The starting design is a 64-residue helical minibinder that sits against two loops of its target, a Nocardia protein annotated as bacteriophage lambda head decoration protein D. The target sequence may cover only one domain.

Target sequence: MPHLFISGQYFLASGMTKNGTRKMTAAMTEVPDWTADTAGYPGSVLVGNALKVQGAKAGASLVANVTFAGGSSNPSQQAQLMVNGVQVATSGPVSGTSGVLIISGTADLKDGDLITVQAQCTASFSGWESTIQAGTGTFVRIS

Starting design: SRQFTAAERASFQKIANYLIAEVKKRTGIEKPSFEEVEKEFKEKAGIDPKSEAFLEFMRQLFAQ

Co-folded model of the target and the binder:
């Protein structure tokens, strides 16, 4: 049964969680490989590496956690949320070999907008970067 | 032998201290050798231009 959309008043809360791990690099680059969180947010849909906005909402809430571990010495990591490739929120930098980057913000979201995460990690040596962890500790949610 | 600036020595000393502590924690060895710390470094590091300078710093540090 296809979804029915009610113009101007429909907005589906949705989410995604990280599938597999991702070693970060010094470049602020898109975090790939997500799974739609249909258990927590029925009807969630992905387009490639993006959470697809369904419906529209002014001042929608965007939240994300990016759990990281396995870094060496004291690397610094940061992540940001993007709407159609434009940054709308950032975690700010966090130092440490493990932890959580927490992103929260608001944006006016429209049907078909694409939500992605970008991340970076700067470390003393190449190969010492932290790794984004898979599973429910690394997520994006809109509501 | 290579001479290091004060800034290089400070930065490299912090990294060396981190690696020495990691070897002690993982292995229980109280006074790790240069070779044991070098192995830990190489297992963690990828390709990096600073690696040779850092390894030379460690060689000098352990020779004292």
């Amino acid at each position: 049964m296809p979804h029915l959309f009610i113009s101007g008043q429909y907005f589906l809360a949705s989410g995604m969680t990280k599938n597999g791990t991702r070693k970060m690099t010094a470049a602020m680059t898109e975090v790939p490989d997500w799974t739609a969180d249909t258990a927590g947010y029925p009807g969630s849909v992905l387009v490639g590496n993006a959470l697809k906005v369904q419906g529209a909402k002014a001042g929608a809430s965007l939240v994300a956690n990016v759990t990281f571990a396995g870094g060496s010495s004291n690397p610094s990591q940061q992540a940001q949320l993007m709407v159609n490739g434009v940054q709308v929120a950032t975690s700010g930098p966090v130092s440490g070999t493990s932890g959580v980057l927490i992103i929260s913000g608001t944006a006016d979201l429209k049907d078909g907008d694409l939500i992605t995460v970008q991340a970076q990690c700067t470390a003393s040596f190449s190969g010492w970067e932290s790794t984004i962890q898979a599973g429910t500790g690394t997520f994006v949610r809109i509501s | 032998s290579r001479q290091f600036t004060a800034a290089e020595r400070a930065s490299f000393q912090k990294i060396a201290n981190y690696l020495i502590a990691e070897v002690k924690k993982r292995t229980g060895i109280e006074k790790p050798s240069f070779e044991e710390v070098e192995k830990e470094f190489k297992e963690k590091a990828g390709i990096d231009p600073k690696s040779e300078a850092f390894l030379e710093f460690m060689r000098q540090l352990f020779a004292q």

All structures and binding changes described here are computational predictions, and none has been confirmed by measurement.

One target loop presents Ser72 and Ser73, which meet the binder's Tyr18. The other presents Ser124, Phe125, Ser126 and Trp128. The binder's Ile15 and Phe41 touch both aromatic side chains, with Ile15 also reaching Ser124. Its Tyr18, Leu19, Lys44 and Ala45 lie against Trp128, while its Asp48, Lys50 and Phe54 lie against Phe125. A binder loop supplies hydrogen bonds from Gly46, Ile47 and Asp48 to the target's Ser126, and the binder's Lys50 bonds to the backbone of Ser124. Each round makes one mutation in the best design so far, which we call the parent sequence.

We begin with K44T, which in this model appears to leave the binder far worse at binding the target. Lys44, on the binder's second helix, lays its long side chain against the target's Trp128. With threonine there, no reliable bound arrangement emerges. Threonine probably lacks the reach, and its β-branched shape is also less comfortable in a helix. Lysine stays.

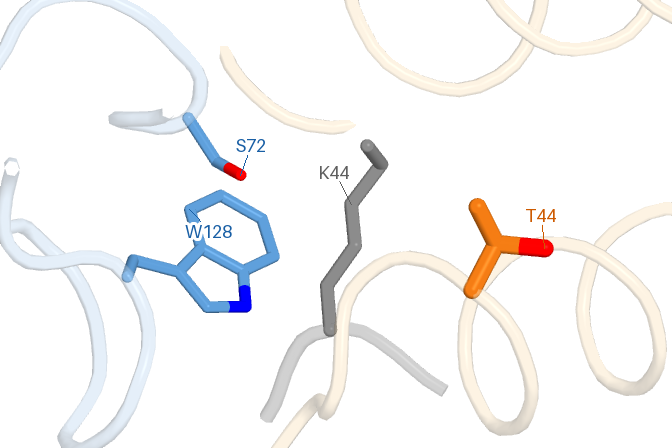
K44T near the target's Ser72 and Trp128, with the old side chain in gray, the new one in orange and target residues in blue. Only one of the repeated predictions is pictured each time, with dashes for its possible hydrogen bonds; a bond that most other predictions lack is treated as absent in the text.

Following G46E, the binder is predicted to hold the target more tightly. Gly46, in the binder's loop, makes a backbone-to-backbone hydrogen bond with the target's Ser126. Glutamate keeps that bond, adds another and rests against the serine, whose hydroxyl is a natural partner for a carboxylate.

The neighbours adjust too. The binder's Lys44 leaves Trp128 and hydrogen-bonds to the target's Ser72 and Gly70 backbone, while Ile15 loses touch with Ser124 and Asp48 with Phe125. The added polar contacts plausibly outweigh the lost packing. G46E enters the parent sequence.

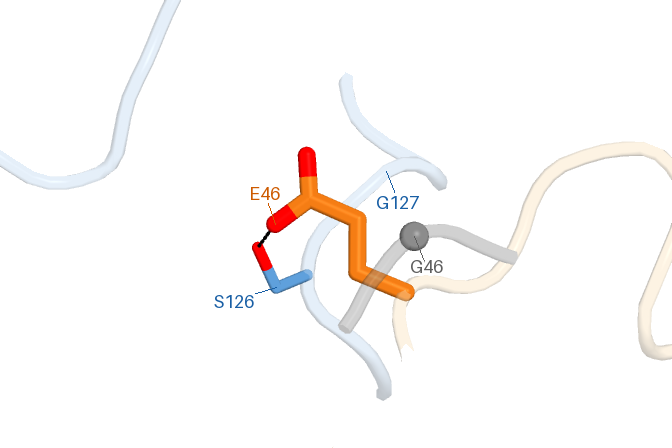
G46E with the target's Ser126 and Gly127.

When it comes to F12V, predicted binding gets much worse. Phe12, on the binder's first helix, has no consistent contact with the target in the parent sequence, yet the valine variant cannot be placed with confidence. The contacts do not explain this. The ring may support the binder's own fold, and we keep it.

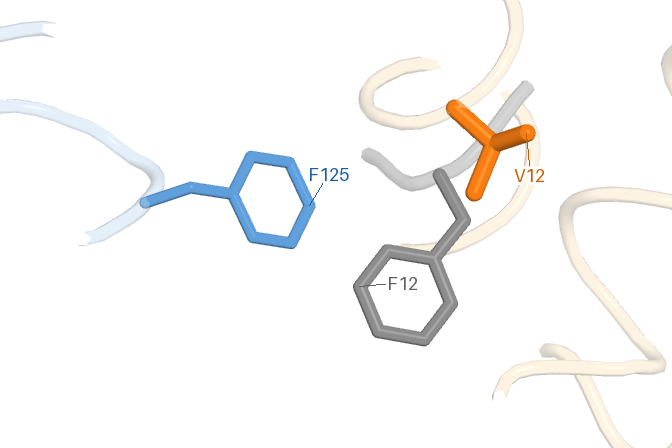
F12V with the target's Phe125.

The verdict on I15L is far worse, by prediction. Ile15, also on the first helix, touches the target's Phe125 and Trp128, whereas leucine yields no dependable complex. The two residues are the same size and similarly hydrophobic, but they branch at different carbons. Shape may therefore matter here in a way that hydrophobicity alone does not capture. The mutation is dropped.

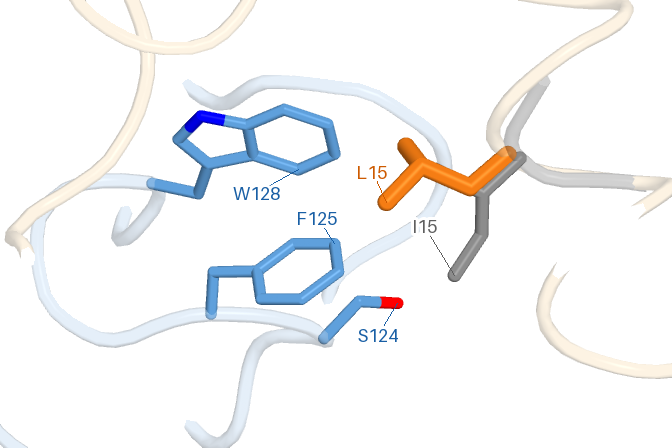
I15L with the target's Ser124, Phe125 and Trp128.

Set against the parent sequence, A45R comes out far behind in computed binding. Ala45 lies in the binder's loop with its methyl group against the target's Trp128. Arginine can stack on aromatic rings, but this variant finds no convincing position on the target. There is probably too little room for so long a side chain, and alanine remains.

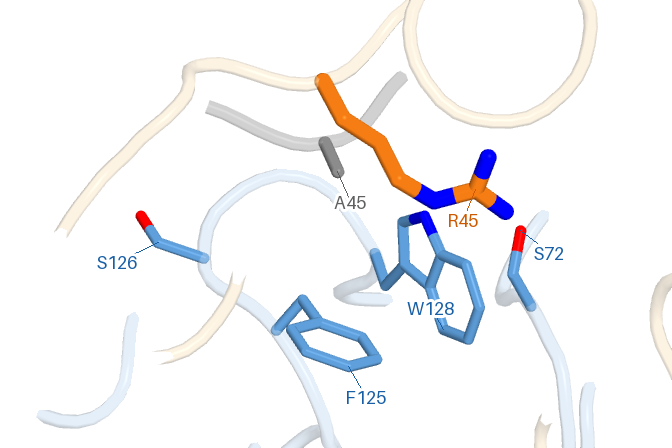
A45R with the target's Ser72, Phe125, Ser126 and Trp128.

In the model, F54Y leaves the binder much poorer at binding. Phe54, on its third helix, meets the target's Phe125 in a contact between two nonpolar rings. Tyrosine adds only a hydroxyl, yet the bound structure becomes uncertain. A hydroxyl needs both space and a hydrogen-bond partner, and this spot may offer neither. We retain phenylalanine.

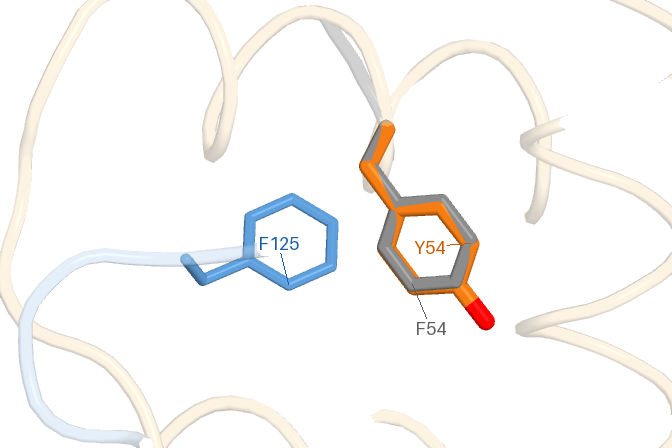
F54Y with the target's Phe125.

After L19Y, the binder is expected to bind far less tightly. Leu19 extends from the first helix to the target's Trp128. Although tyrosine could in principle offer an aromatic contact, no trustworthy complex results. Its longer, more rigid side chain may crowd the tryptophan or the binder's own helices, so leucine stays.

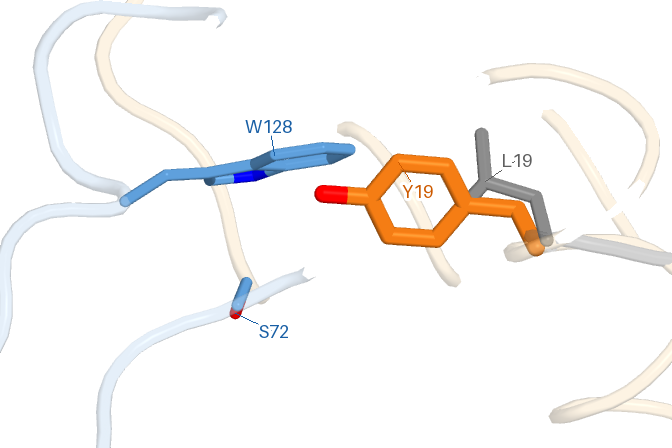
L19Y with the target's Ser72 and Trp128.

As for A45L, modelled binding falls sharply. The binder's Ala45 touches the target's Trp128, and leucine in its place leaves the docking unresolved. Compare this with arginine at the same position. One replacement is charged and the other nonpolar, but both are much larger than alanine, which points to size as the likely problem. Ala45 is kept.

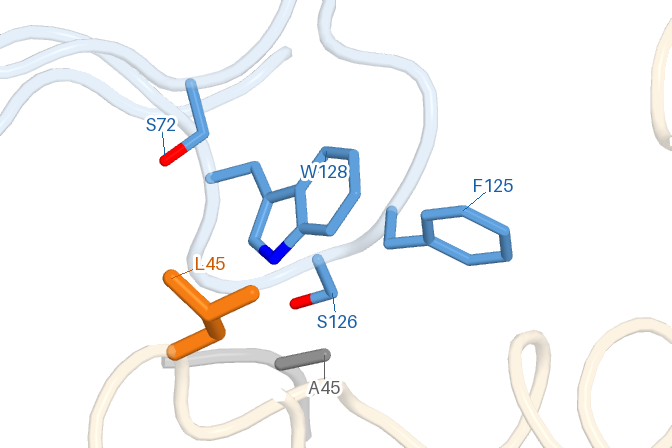
A45L with the target's Ser72, Phe125, Ser126 and Trp128.

Summed up briefly, the prediction for F54W is much worse. The binder's Phe54 lies against the target's Phe125, and substituting tryptophan gives no credible bound structure. Like tyrosine, tryptophan preserves aromatic character while adding bulk and a polar group. Being aromatic is apparently not enough at this position, and the parent sequence is unchanged.

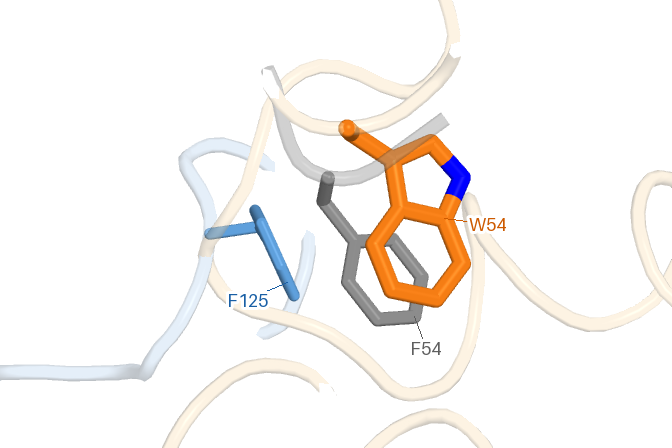
F54W with the target's Phe125.

Compared with the parent sequence, F54V ranks far lower in predicted binding. Valine replaces the ring that meets the target's Phe125 with a small, wholly nonpolar group, and the binder has no well-defined placement. It probably leaves a gap. With both larger and smaller residues faring badly, we infer a close fit around Phe54, which stays.

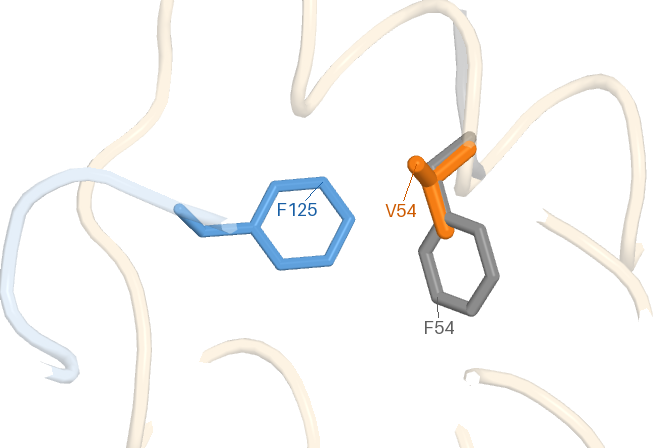
F54V with the target's Phe125.

In this model, K44Y appears to weaken binding greatly. The binder's Lys44 now donates hydrogen bonds to the target's Ser72 and Gly70 backbone. Tyrosine also has a donor, but it is uncharged and held on a rigid ring, and the variant does not dock reliably. Lysine's flexible reach may be what lets it serve this loop. We discard the mutation.

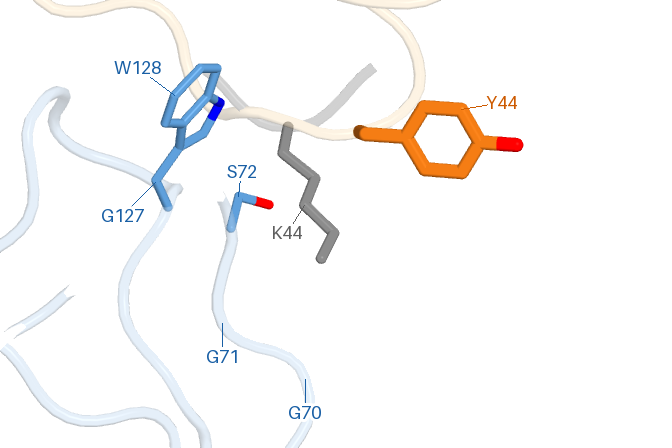
K44Y with the target's Gly70, Gly71, Ser72, Gly127 and Trp128.

Following K50Y, the binder is predicted to grip the target much more weakly. Lys50, on the third helix, does two jobs: it packs against the target's Phe125 and hydrogen-bonds to the backbone of Ser124. With tyrosine, the complex cannot be modelled with assurance. A ring might supply the packing, but probably cannot also place a donor where lysine does. Lys50 remains.

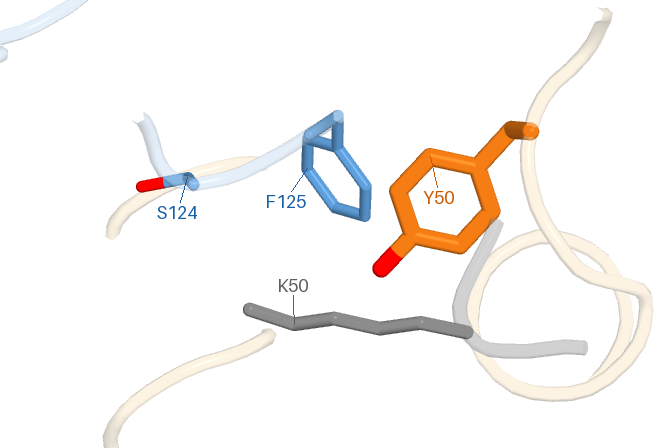
K50Y with the target's Ser124 and Phe125.

Turning to Y18W, predicted binding gets better. Tyr18, on the binder's first helix, hydrogen-bonds to the backbone of the target's Ser73 and touches both Ser73 and Trp128. Tryptophan gives up the bond and the Trp128 contact, and lies across Ser72 and Ser73 instead. The binder's Leu19 also loses contact with Trp128.

A list of contacts would hardly suggest a gain. One reasonable inference is that the broad indole ring covers these small serines well enough to repay the losses. Y18W joins G46E in the parent sequence.

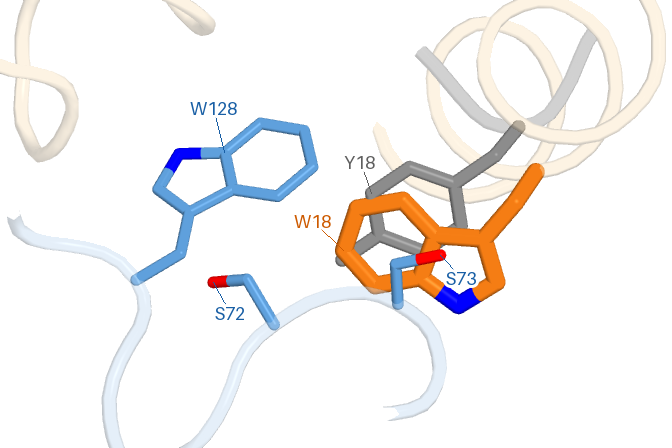
Y18W with the target's Ser72, Ser73 and Trp128.

In short, E46Y is computed to be far worse. The binder's Glu46 engages the target's Ser126 through packing and hydrogen bonds, while the tyrosine variant has no secure position on the target. Glycine was workable here, so losing the carboxylate is unlikely to be the whole explanation. The bulky ring may disturb the close approach of the two backbones. Glutamate stays.

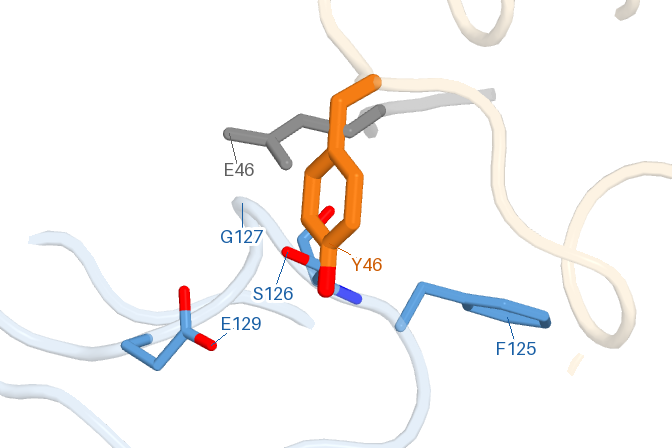
E46Y with the target's Phe125, Ser126, Gly127 and Glu129.

Relative to the parent sequence, K44L shows a large drop in predicted binding. Leucine's side chain cannot make the hydrogen bonds that the binder's Lys44 forms with the target's Gly70 and Ser72, and no clear binding mode is found. Because leucine suits helices well, helix preference alone is an unlikely explanation. Threonine, tyrosine and leucine all lack the long, flexible chain and charged tip of lysine, which we keep.

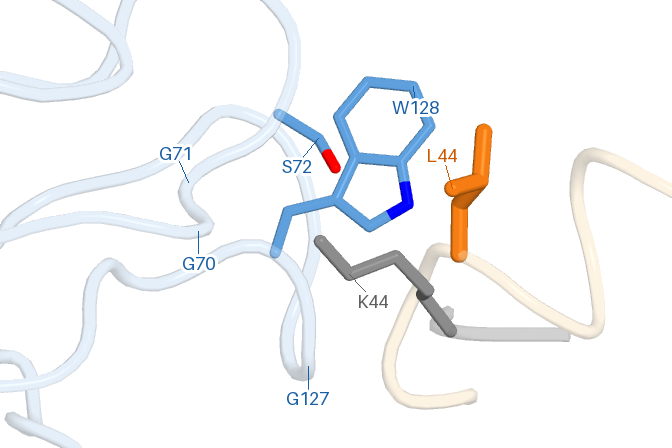
K44L with the target's Gly70, Gly71, Ser72, Gly127 and Trp128.

According to the model, W18A leaves the binder far less able to bind. Its Trp18 covers the target's Ser72 and Ser73, and cutting the side chain back to a methyl group leaves the complex in doubt. The order tryptophan, then tyrosine, then alanine fits the idea that broad surface coverage matters here. Trp18 is retained.

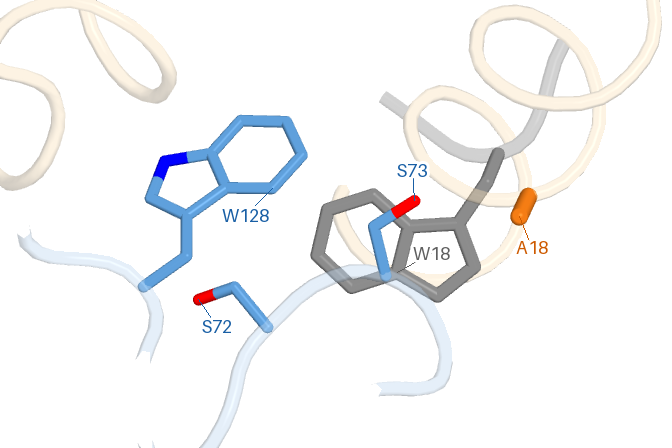
W18A with the target's Ser72, Ser73 and Trp128.

With F41Q, the binder is expected to bind much less tightly. Phe41, on the second helix, contacts both the target's Phe125 and its Trp128, whereas glutamine gives no reliable docking. A flexible polar amide is presumably a poor substitute for a ring that touches two aromatic partners, and it may also loosen the binder's core. Phenylalanine stays.

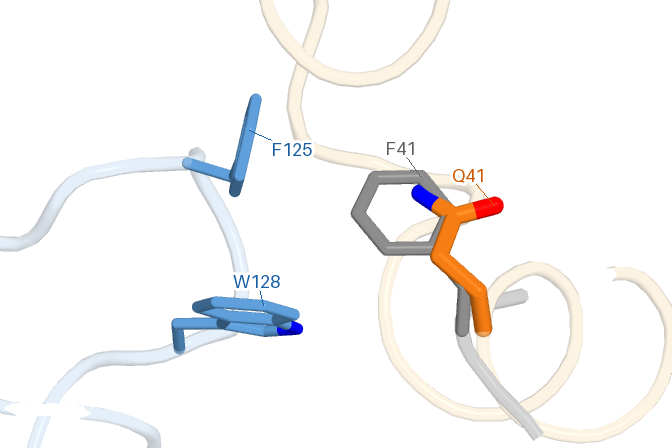
F41Q with the target's Phe125 and Trp128.

When it comes to I15E, predicted binding improves. The binder's Ile15 packs against the target's Phe125 and Trp128. Glutamate preserves both contacts, adds packing against Ser124 and hydrogen-bonds to Ser73 and Ser124, linking the two target loops. Elsewhere in the binder, Phe12 now touches Phe125 and Lys44 returns to Trp128, while Ala45 loses Trp128 and Ser51 loses Phe125.

Notice that the conservative change to leucine fared far worse at this position. The likely lesson is that the site has both aromatic and polar partners: glutamate's unbranched stem can lie against the rings while its tip reaches the serines. I15E is carried forward.

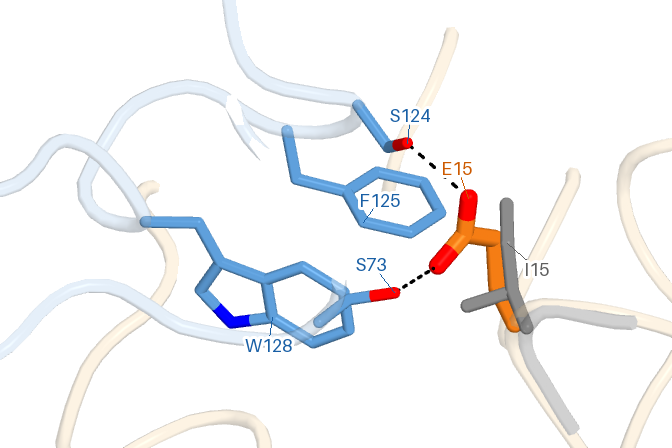
I15E with the target's Ser73, Ser124, Phe125 and Trp128.

The best design overall combines I15E/Y18W/G46E. Its predicted binding is far better than that of the starting design, and its interface is modelled with confidence.

Final design: SRQFTAAERASFQKEANWLIAEVKKRTGIEKPSFEEVEKEFKEKAEIDPKSEAFLEFMRQLFAQ

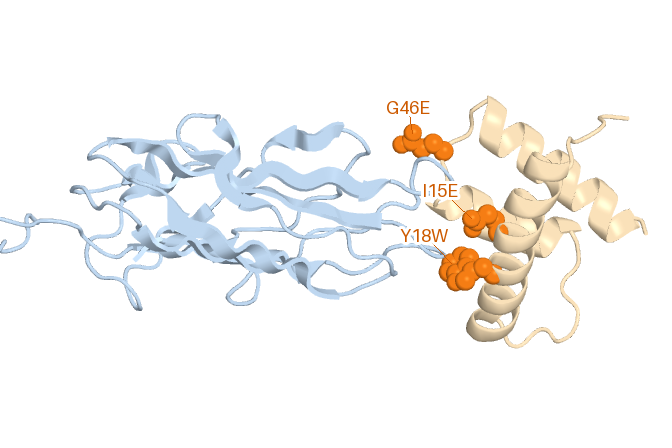
The whole final complex, with the target in pale blue, the binder in pale orange and the side chains that differ from the start as orange spheres.

What does this target want from a binder? The predictions favor a close nonpolar fit around its Phe125 and Trp128. The binder provides this with phenylalanine at 41, which touches both rings, and at 12 and 54, which touch Phe125. At binder position 18, the preference is for a broad tryptophan, which in the final complex covers the target's Ser72 and Ser73 and also meets Trp128.

Around those rings, the predictions favor flexible side chains that pack with their stems and hydrogen-bond with their tips. The binder's Glu15 bonds to the target's Ser73 and Ser124, and its Glu46 to Ser126, where a backbone-to-backbone bond also persists. Its Lys44 reaches the target's Gly70 and Ser72, and its Lys50 the backbone of Ser124.

The predictions argue against replacing the binder's Lys44, Glu46 or Lys50 with tyrosine, shortening Lys44, or putting leucine at 15. They also disfavor shrinking the aromatic residues at 12, 18, 41 and 54, and adding bulk at 19, 45 or 54. Even Leu19 and Ala45, which make no steady target contact in the final complex, are best left alone on the evidence of the larger residues tried.